How does a small helical protein grip a surface that is largely nonpolar yet dotted with charges? The site here, on an HU family DNA-binding protein from Accumulibacter sp., combines helices rich in alanine and valine with neighbouring strands and loops. All structures and effects on binding below are computed predictions, not laboratory measurements.

The target sequence: MSTNSPERRVQQGEKMFSKHLQTKIAERADIDEKVVAAVMAAALVEAVLHLQDRDELRFARLGTLRVHRAPWSIHTNPATGITVEKEGPVRVRFKPARSLRTALANGRLQWRSYRAPDVLSFL

The starting binder, a 69-residue minibinder: MKKLSEEELREAFKQYFKAYMIIFKNFFGIDDDDILSERGVNSFLSHAGNVFKGYDPELLKKFYEEETS

Structure prediction before any mutation:
Amino acid sequence: MSTNSPERRVQQGEKMFSKHLQTKIAERADIDEKVVAAVMAAALVEAVLHLQDRDELRFARLGTLRVHRAPWSIHTNPATGITVEKEGPVRVRFKPARSLRTALANGRLQWRSYRAPDVLSFL
Amino acid sequence: MKKLSEEELREAFKQYFKAYMIIFKNFFGIDDDDILSERGVNSFLSHAGNVFKGYDPELLKKFYEEETS
Repeated sequence: MSTNSPERRVQQGEKMFSKHLQTKIAERADIDEKVVAAVMAAALVEAVLHLQDRDELRFARLGTLRVHRAPWSIHTNPATGITVEKEGPVRVRFKPARSLRTALANGRLQWRSYRAPDVLSFL
Repeated sequence: MKKLSEEELREAFKQYFKAYMIIFKNFFGIDDDDILSERGVNSFLSHAGNVFKGYDPELLKKFYEEETS
């Protein structure tokens, strides 16, 4: 039995990206790797909260997560006869952006030579 | 365990603030109204408090106000 239950792993820092990817992001953006890790941990939390509030989260140029919720139902516990309200099933779907599908179709060599846009120009 | 001077902490906070705003605006597509709303500000300060654990929360709030003035 694993000792890495969700409750016990929360305090050890939930990460959106692997260490390797975080290092590459820090190098490309010229930002301290510890700062990148901290922001991406916050981003993970906020992504979940945003999905809870709006059922949709857009990742620019990657795609969109959408949450689909079945209606509430009333459930009677057959063992006790006690009636409770129960949330319906939740599904999460990812729809890739067209630009992502186009970039991947053009081959890995083009992707490897891609230079990220100057994100600081948006400030 | 590293301990930052107030000036070192201010600079680290500025880097965190800048990276946070760039990532949330550009990567997640969240607009300025959501980020600067009461909920958005409270979320930022909560995360910053976790990042800069062990430092005075009122000092971090002052740094935030400096960045947004």

Each design is compared with the reference, the best design so far, which is initially the starting binder. Edits are always made to the binder.

The binder's Gln15 grazes target Asp32 and Val35, while its Phe24 rests against target Ala43 and Glu46. Do Q15S and F24M strengthen or weaken the complex? They are predicted to strengthen it, and both enter the reference. Ser15 brushes target Ile31 and Val35, and Met24 keeps the old ring's partners. Binder Tyr20 now reaches target Ala42, although binder Ile22 leaves target Leu123. Flexible methionine may settle better against the helix, but neither edit is tested alone.

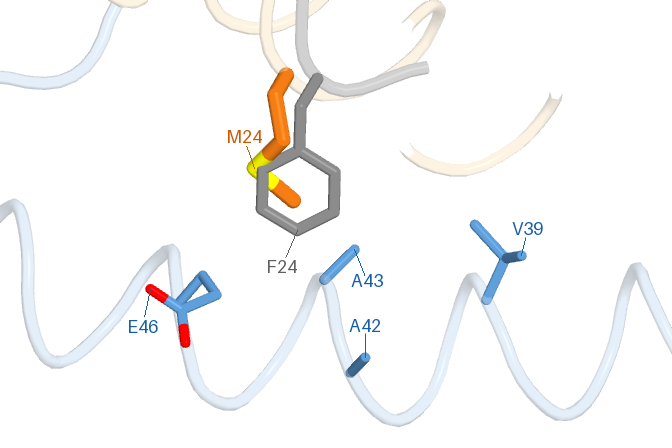
F24M near target Ala43 and Glu46, with the old side chain gray, the new one orange and target residues blue. The close-ups each come from a single predicted structure, whose polar contacts are dashed; some don't hold up in repeat predictions, and the text doesn't count them.

Binder Tyr20 lies on target Ala42. Binder Phe27 contacts target Phe59 and Leu62, and forms a backbone hydrogen bond with target Ala60. Do Y20H and F27K strengthen the binder's hold? No, predicted binding gets far weaker, and no reliable pose emerges. Putting charged lysine among nonpolar side chains is a likely cost, though the histidine may contribute.

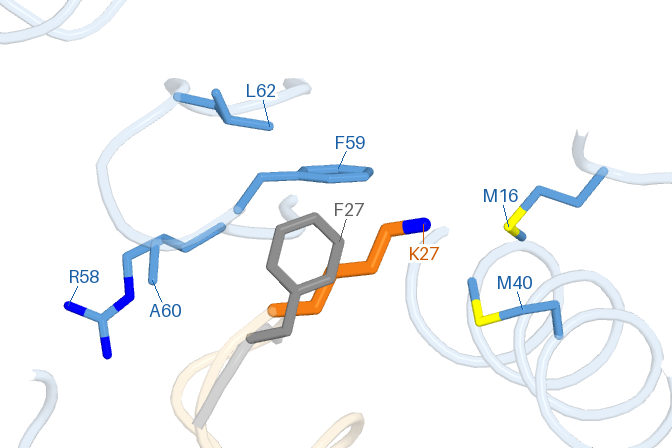
F27K laid onto the reference pose, near target Phe59, Ala60 and Leu62.

Does Y20F alone, removing the hydroxyl from the ring on target Ala42, improve complementarity? No, predicted binding worsens. Phe20 touches target Ala42, Ala43 and Glu46, while binder Val51 loses target Ala38. The hydroxyl may help position the ring or suit the nearby glutamate, but the contacts do not settle this.

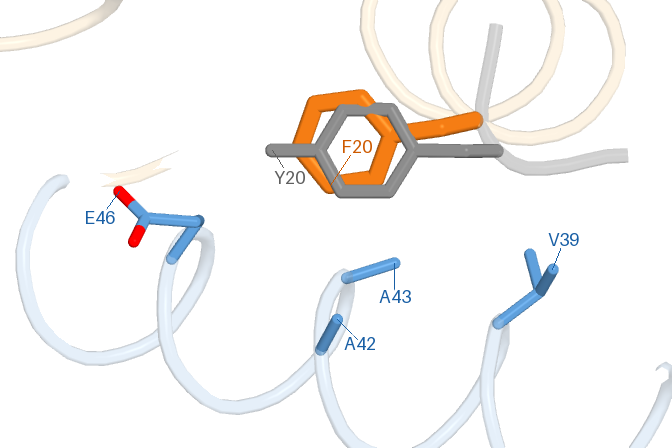
Y20F beside target Val39, Ala42, Ala43 and Glu46.

Binder Ser15 skims target Ile31 and Val35, and binder Met24 covers target Ala43 and Glu46. Do S15D and M24A strengthen or weaken the complex? The prediction is a large weakening, with no dependable placement. Alanine could leave a gap, and aspartate could repel the target's Asp32.

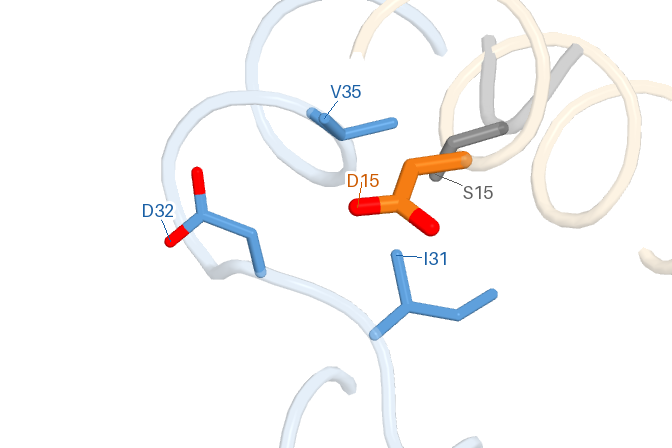
S15D near target Ile31, Asp32 and Val35.

In the binder, Ala19 meets target Val39, Met21 has no steady partner, Phe27 sits on target Phe59 and Leu62, and Ser43 grazes target Glu46. Do A19S, M21F, F27W and S43A tighten the hold? No, computed binding is far weaker and the pose is uncertain. Tryptophan may be too bulky, or serine too polar for the valine, but the effects cannot be separated.

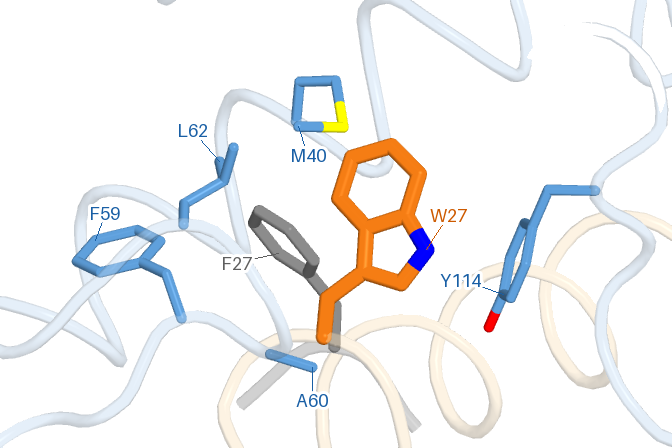
F27W among target Met40, Phe59, Ala60 and Leu62.

Binder Phe28 nestles among target Ala43, Ala47, Leu57 and Phe59, with binder Met24 on target Ala43 and Glu46. Binder Gly29 and Ser43 only brush target Arg58 and Glu46, respectively. Do M24K, F28Y, G29L and S43R improve the fit? No, predicted binding worsens greatly, leaving no credible pose. Burying a charge and a hydroxyl in this mostly nonpolar patch is one plausible cause.

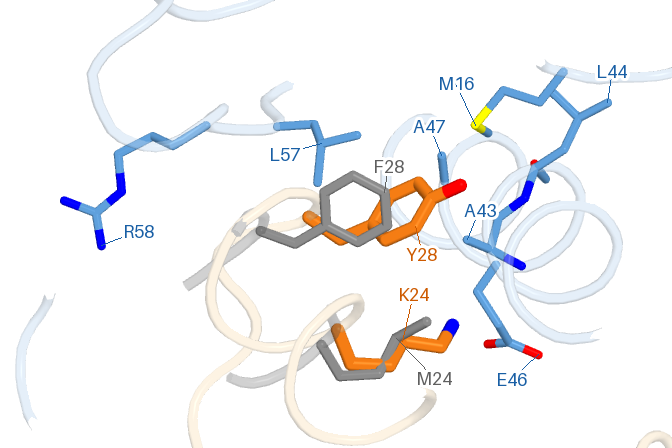
F28Y and M24K laid onto the reference pose, near target Ala43, Glu46, Ala47 and Leu57.

Binder Tyr16 covers target Ala38 and Val39, and binder Val51 also meets that alanine. Do Y16S and V51F strengthen or weaken the complex? They are expected to weaken it sharply, and the binder cannot be placed with confidence. Serine gives up a broad nonpolar face, while phenylalanine may crowd the target helix.

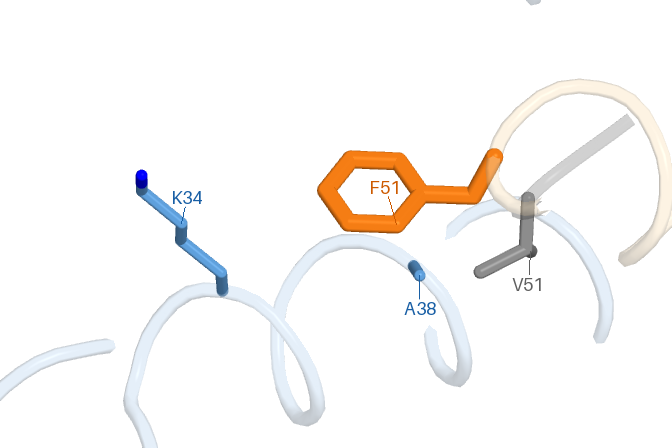
V51F laid onto the reference pose, beside target Lys34 and Ala38.

Binder Ile23 leans on target Val39 and Met40. Does I23T strengthen the hold? Yes, it strengthens predicted binding and joins the reference. Thr23 keeps the same partners, so the contacts do not explain the gain. A smaller branched side chain may simply fit more comfortably.

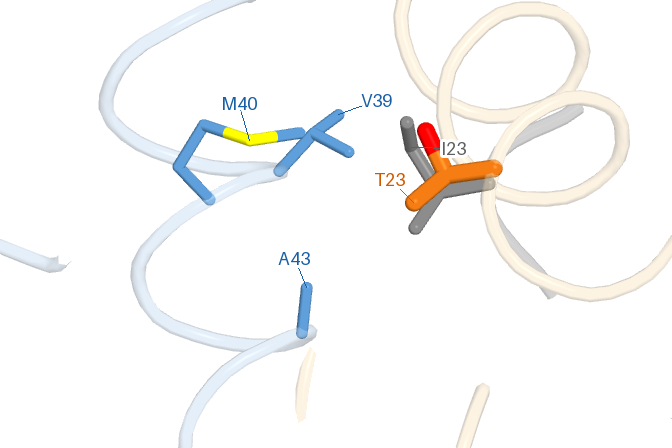
I23T beside target Val39, Met40 and Ala43.

Binder Gly29, in a loop, lightly touches target Arg58, as binder Ser43 does target Glu46. Do G29I and S43H improve complementarity? Yes, modelled binding improves, and both are carried forward. Ile29 lies against target Arg58 and Ala60, while His43 presses on target Glu46 and hydrogen bonds to it. Binder Phe17 and Ile30 also gain target Leu123 and His50, respectively. Both larger side chains seem to fill unused space, and either could be responsible.

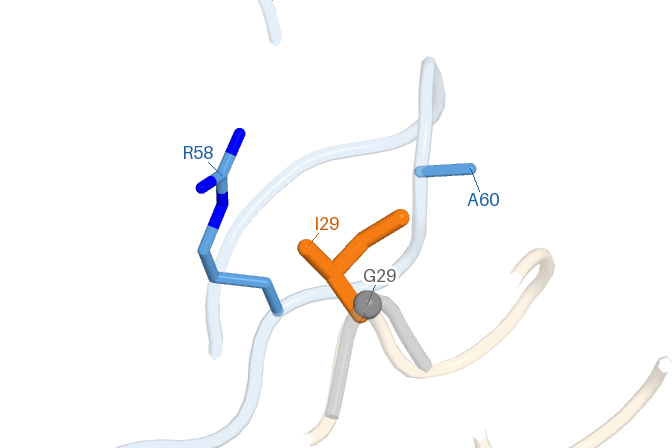
G29I next to target Arg58 and Ala60.

Binder Thr23 contacts target Val39 and Met40, whereas binder Leu36 has no steady target partner. Do T23I and L36I strengthen or weaken the complex? They weaken it in the prediction. Ile23 has the same partners as threonine, and Ile36 has none. Binder Ala19 gains target Val39, and binder Phe17 loses target Leu123. This agrees with the earlier preference for threonine, although L36I may share the cost.

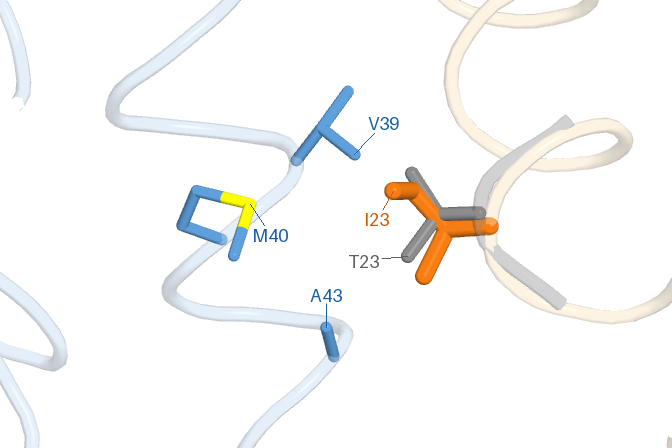
T23I beside target Val39, Met40 and Ala43.

Binder Met21 now touches target Phe122, and binder Arg39 forms a salt bridge with target Asp53. Binder Ile35 and Lys53 make no lasting target contact. Do M21L, I35N, R39Q and K53L tighten the hold? No, predicted binding becomes far weaker, without a trustworthy pose. Neutral glutamine cannot keep the salt bridge, and the other edits might disturb the binder's fold.

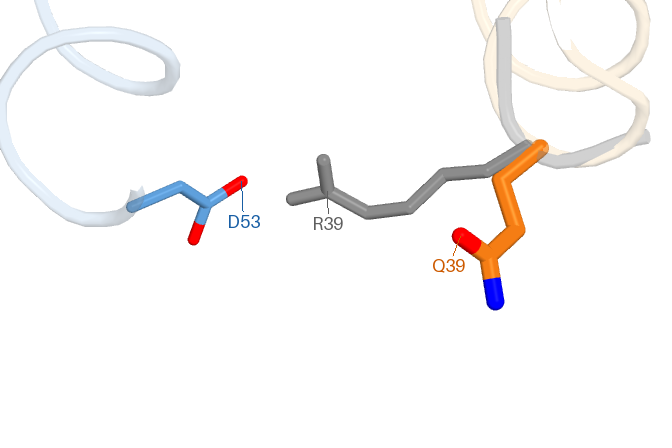
R39Q laid onto the reference pose, near target Asp53.

In the binder, Ser15 brushes target Val35, Tyr16 covers target Ala38 and Val39, Asp32 has no steady partner, and His43 hydrogen bonds to target Glu46. Do S15V, Y16S, D32V and H43T improve the fit? No, computed binding worsens greatly. Thr43 keeps the hydrogen bond and meets target Ala42 and Val45, but Ser16 only skims target Val35 and Val39. Val15 grazes target Ile31, and Val32 stays unengaged. Contacts shift elsewhere too, with binder Thr23 leaving target Val39. Both designs carrying Y16S fare badly, suggesting that the ring matters.

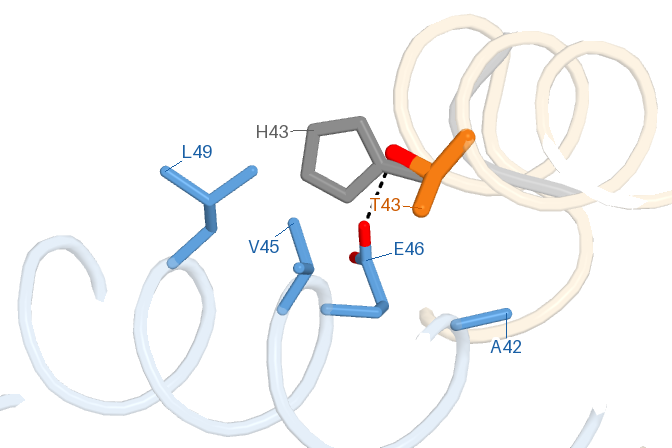
H43T with the old binder laid onto the new pose, near target Ala42, Val45 and Glu46.

Binder Ile29 rests on target Arg58 and Ala60, and binder Glu67 just reaches target Leu123. Do I29W and E67W strengthen or weaken the complex? A large weakening is predicted. Trp29 retains only Ala60, and Trp67 finds no steady partner. Binder Phe17 and Lys25 lose target Leu123 and Phe122, respectively. The large rings may be hard to accommodate.

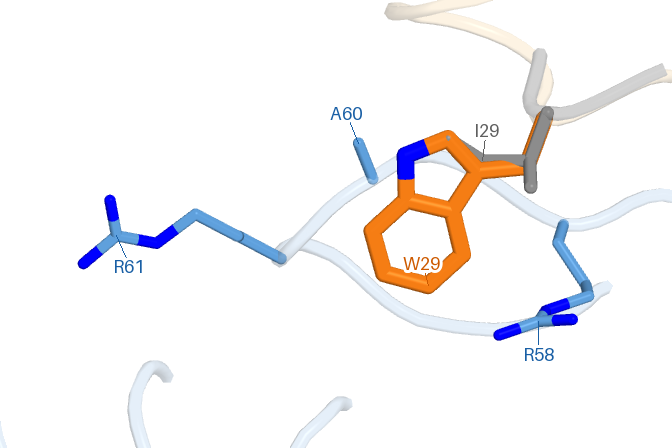
I29W near target Arg58, Ala60 and Arg61.

Binder Ile35 has no consistent contact with the target. Does I35L strengthen the hold? No, predicted binding gets weaker. Leu35 is equally unengaged, and binder Phe17 loses target Leu123. The effect is presumably indirect, perhaps through the binder's internal packing.

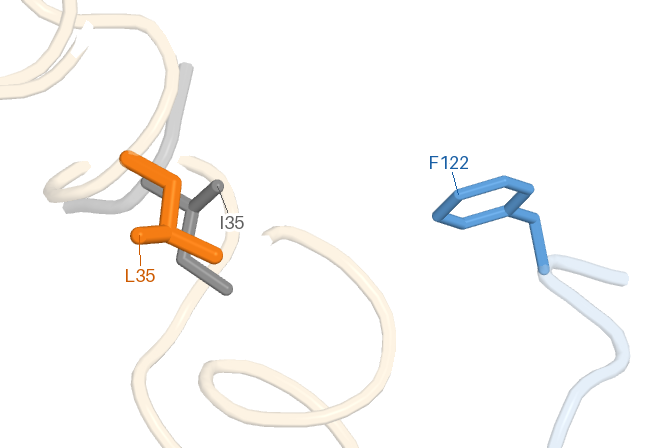
I35L with target Phe122 shown.

Binder Lys25 lies against target Phe122. Does K25R improve complementarity? No, predicted binding is essentially unchanged, so the reference keeps lysine. Arg25 has no steady partner, and binder Phe17 again leaves target Leu123. Neither lost contact appears essential, which cautions against blaming them for earlier declines.

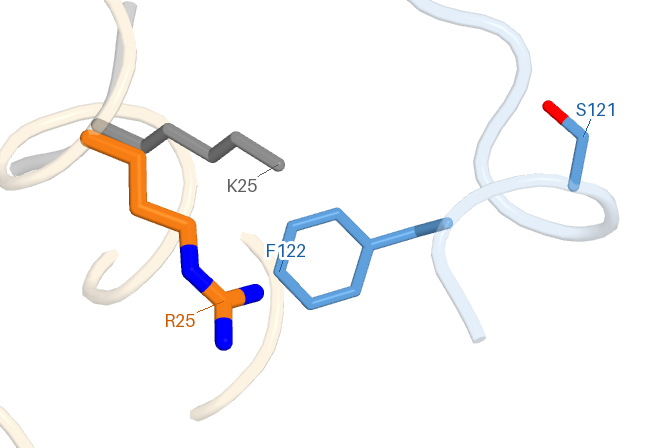
K25R near target Ser121 and Phe122.

Binder His43 and His47 both hydrogen bond to target Glu46, and His47 also covers target Ala42 and Val45. Do H43F and H47S strengthen or weaken the complex? They are predicted to weaken it severely, with no convincing pose. Phenylalanine cannot supply the hydrogen bond, and serine is probably too short to replace the other ring.

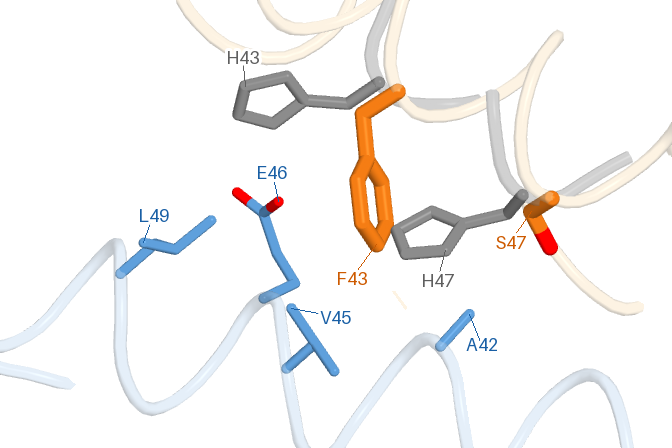
H43F and H47S around target Ala42, Val45, Glu46 and Leu49.

Binder Asp34 forms a salt bridge with target Arg54, while binder His47 spans target Ala42, Val45 and Glu46. Do D34E and H47S tighten the hold? No, expected binding falls steeply, and placement is again unreliable. D34E preserves the charge, so H47S, shared with the previous design, is the likelier cause, though it is never isolated.

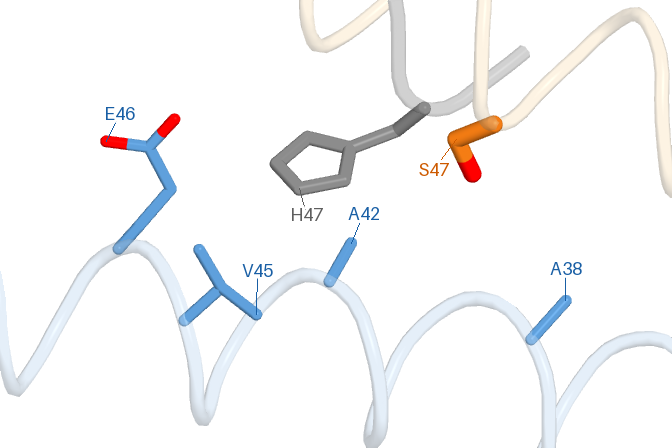
H47S near target Ala38, Ala42, Val45 and Glu46.

In the binder, Tyr16 covers target Ala38 and Val39, and Ala19 only brushes target Ile31, Val35 and Val39. Binder Met21 meets target Phe122, and binder Val51 meets target Ala38. Do Y16F, A19L, M21F and V51A improve the fit? Yes, predicted binding improves, and all enter the reference. Phe16 keeps its partners, while Leu19 settles against target Ile31, Val36 and Val39. Phe21 has no steady partner, and Ala51 only grazes target Ala38. Binder Phe17, Thr23 and Lys25 lose target Leu123, Val39 and Phe122, respectively. Leucine filling a nonpolar hollow is an appealing explanation, but the credit belongs to the set.

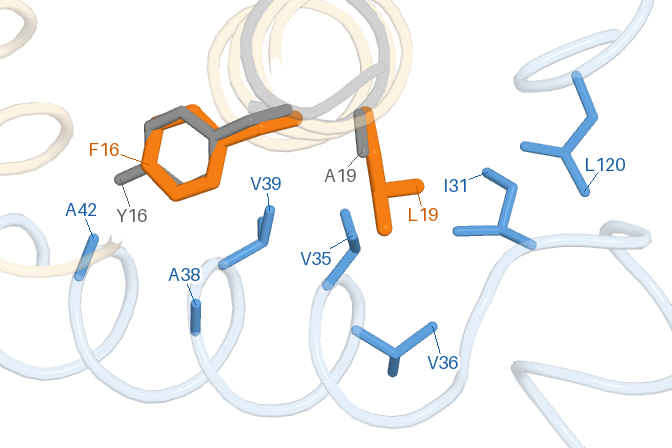
Y16F and A19L among target Ile31, Val36, Ala38 and Val39.

This design is the best overall, with a confidently modelled interface and predicted binding far better than the start. It carries Q15S, Y16F, A19L, M21F, I23T, F24M, G29I, S43H and V51A.

Its sequence: MKKLSEEELREAFKSFFKLYFITMKNFFIIDDDDILSERGVNHFLSHAGNAFKGYDPELLKKFYEEETS

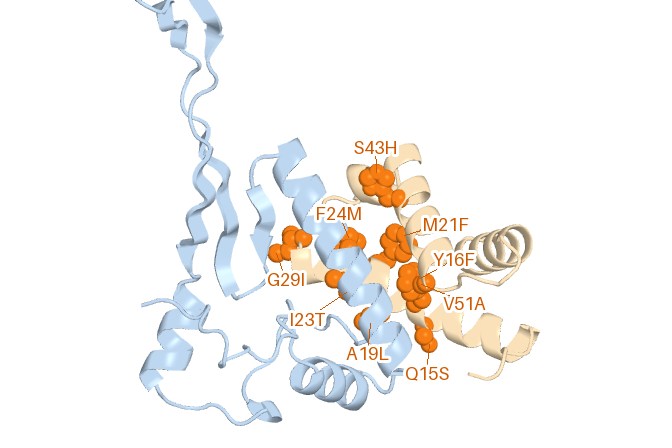
The final complex, with the target pale blue, the binder pale orange and side chains that differ from the start as orange spheres.

For this target, the predictions favor a largely nonpolar face on the binder's first helix. Phe16 and Leu19 cover the target patch formed by Ile31, Val36, Ala38 and Val39, with Met24 on target Ala43. Binder Phe27 and Phe28 engage the target's Leu57, Phe59 and Leu62, secured by a backbone hydrogen bond to target Ala60, and binder Ile29 extends the cover to target Arg58. More nonpolar is not always better: single edits favor tyrosine over phenylalanine at binder position 20, and threonine over isoleucine at 23.

The target's charges call for matching partners. The favored arrangement places binder His43 and His47 on target Glu46, binder Arg39 on target Asp53, and binder Asp34 on target Arg54.

The predictions argue against serine at binder positions 16 and 47, lysine at 24 and 27, and very large rings at 27, 29 and 51, although these warnings all come from combined edits. They also favor keeping binder Ile35, where even a conservative edit without steady target contact weakens computed binding.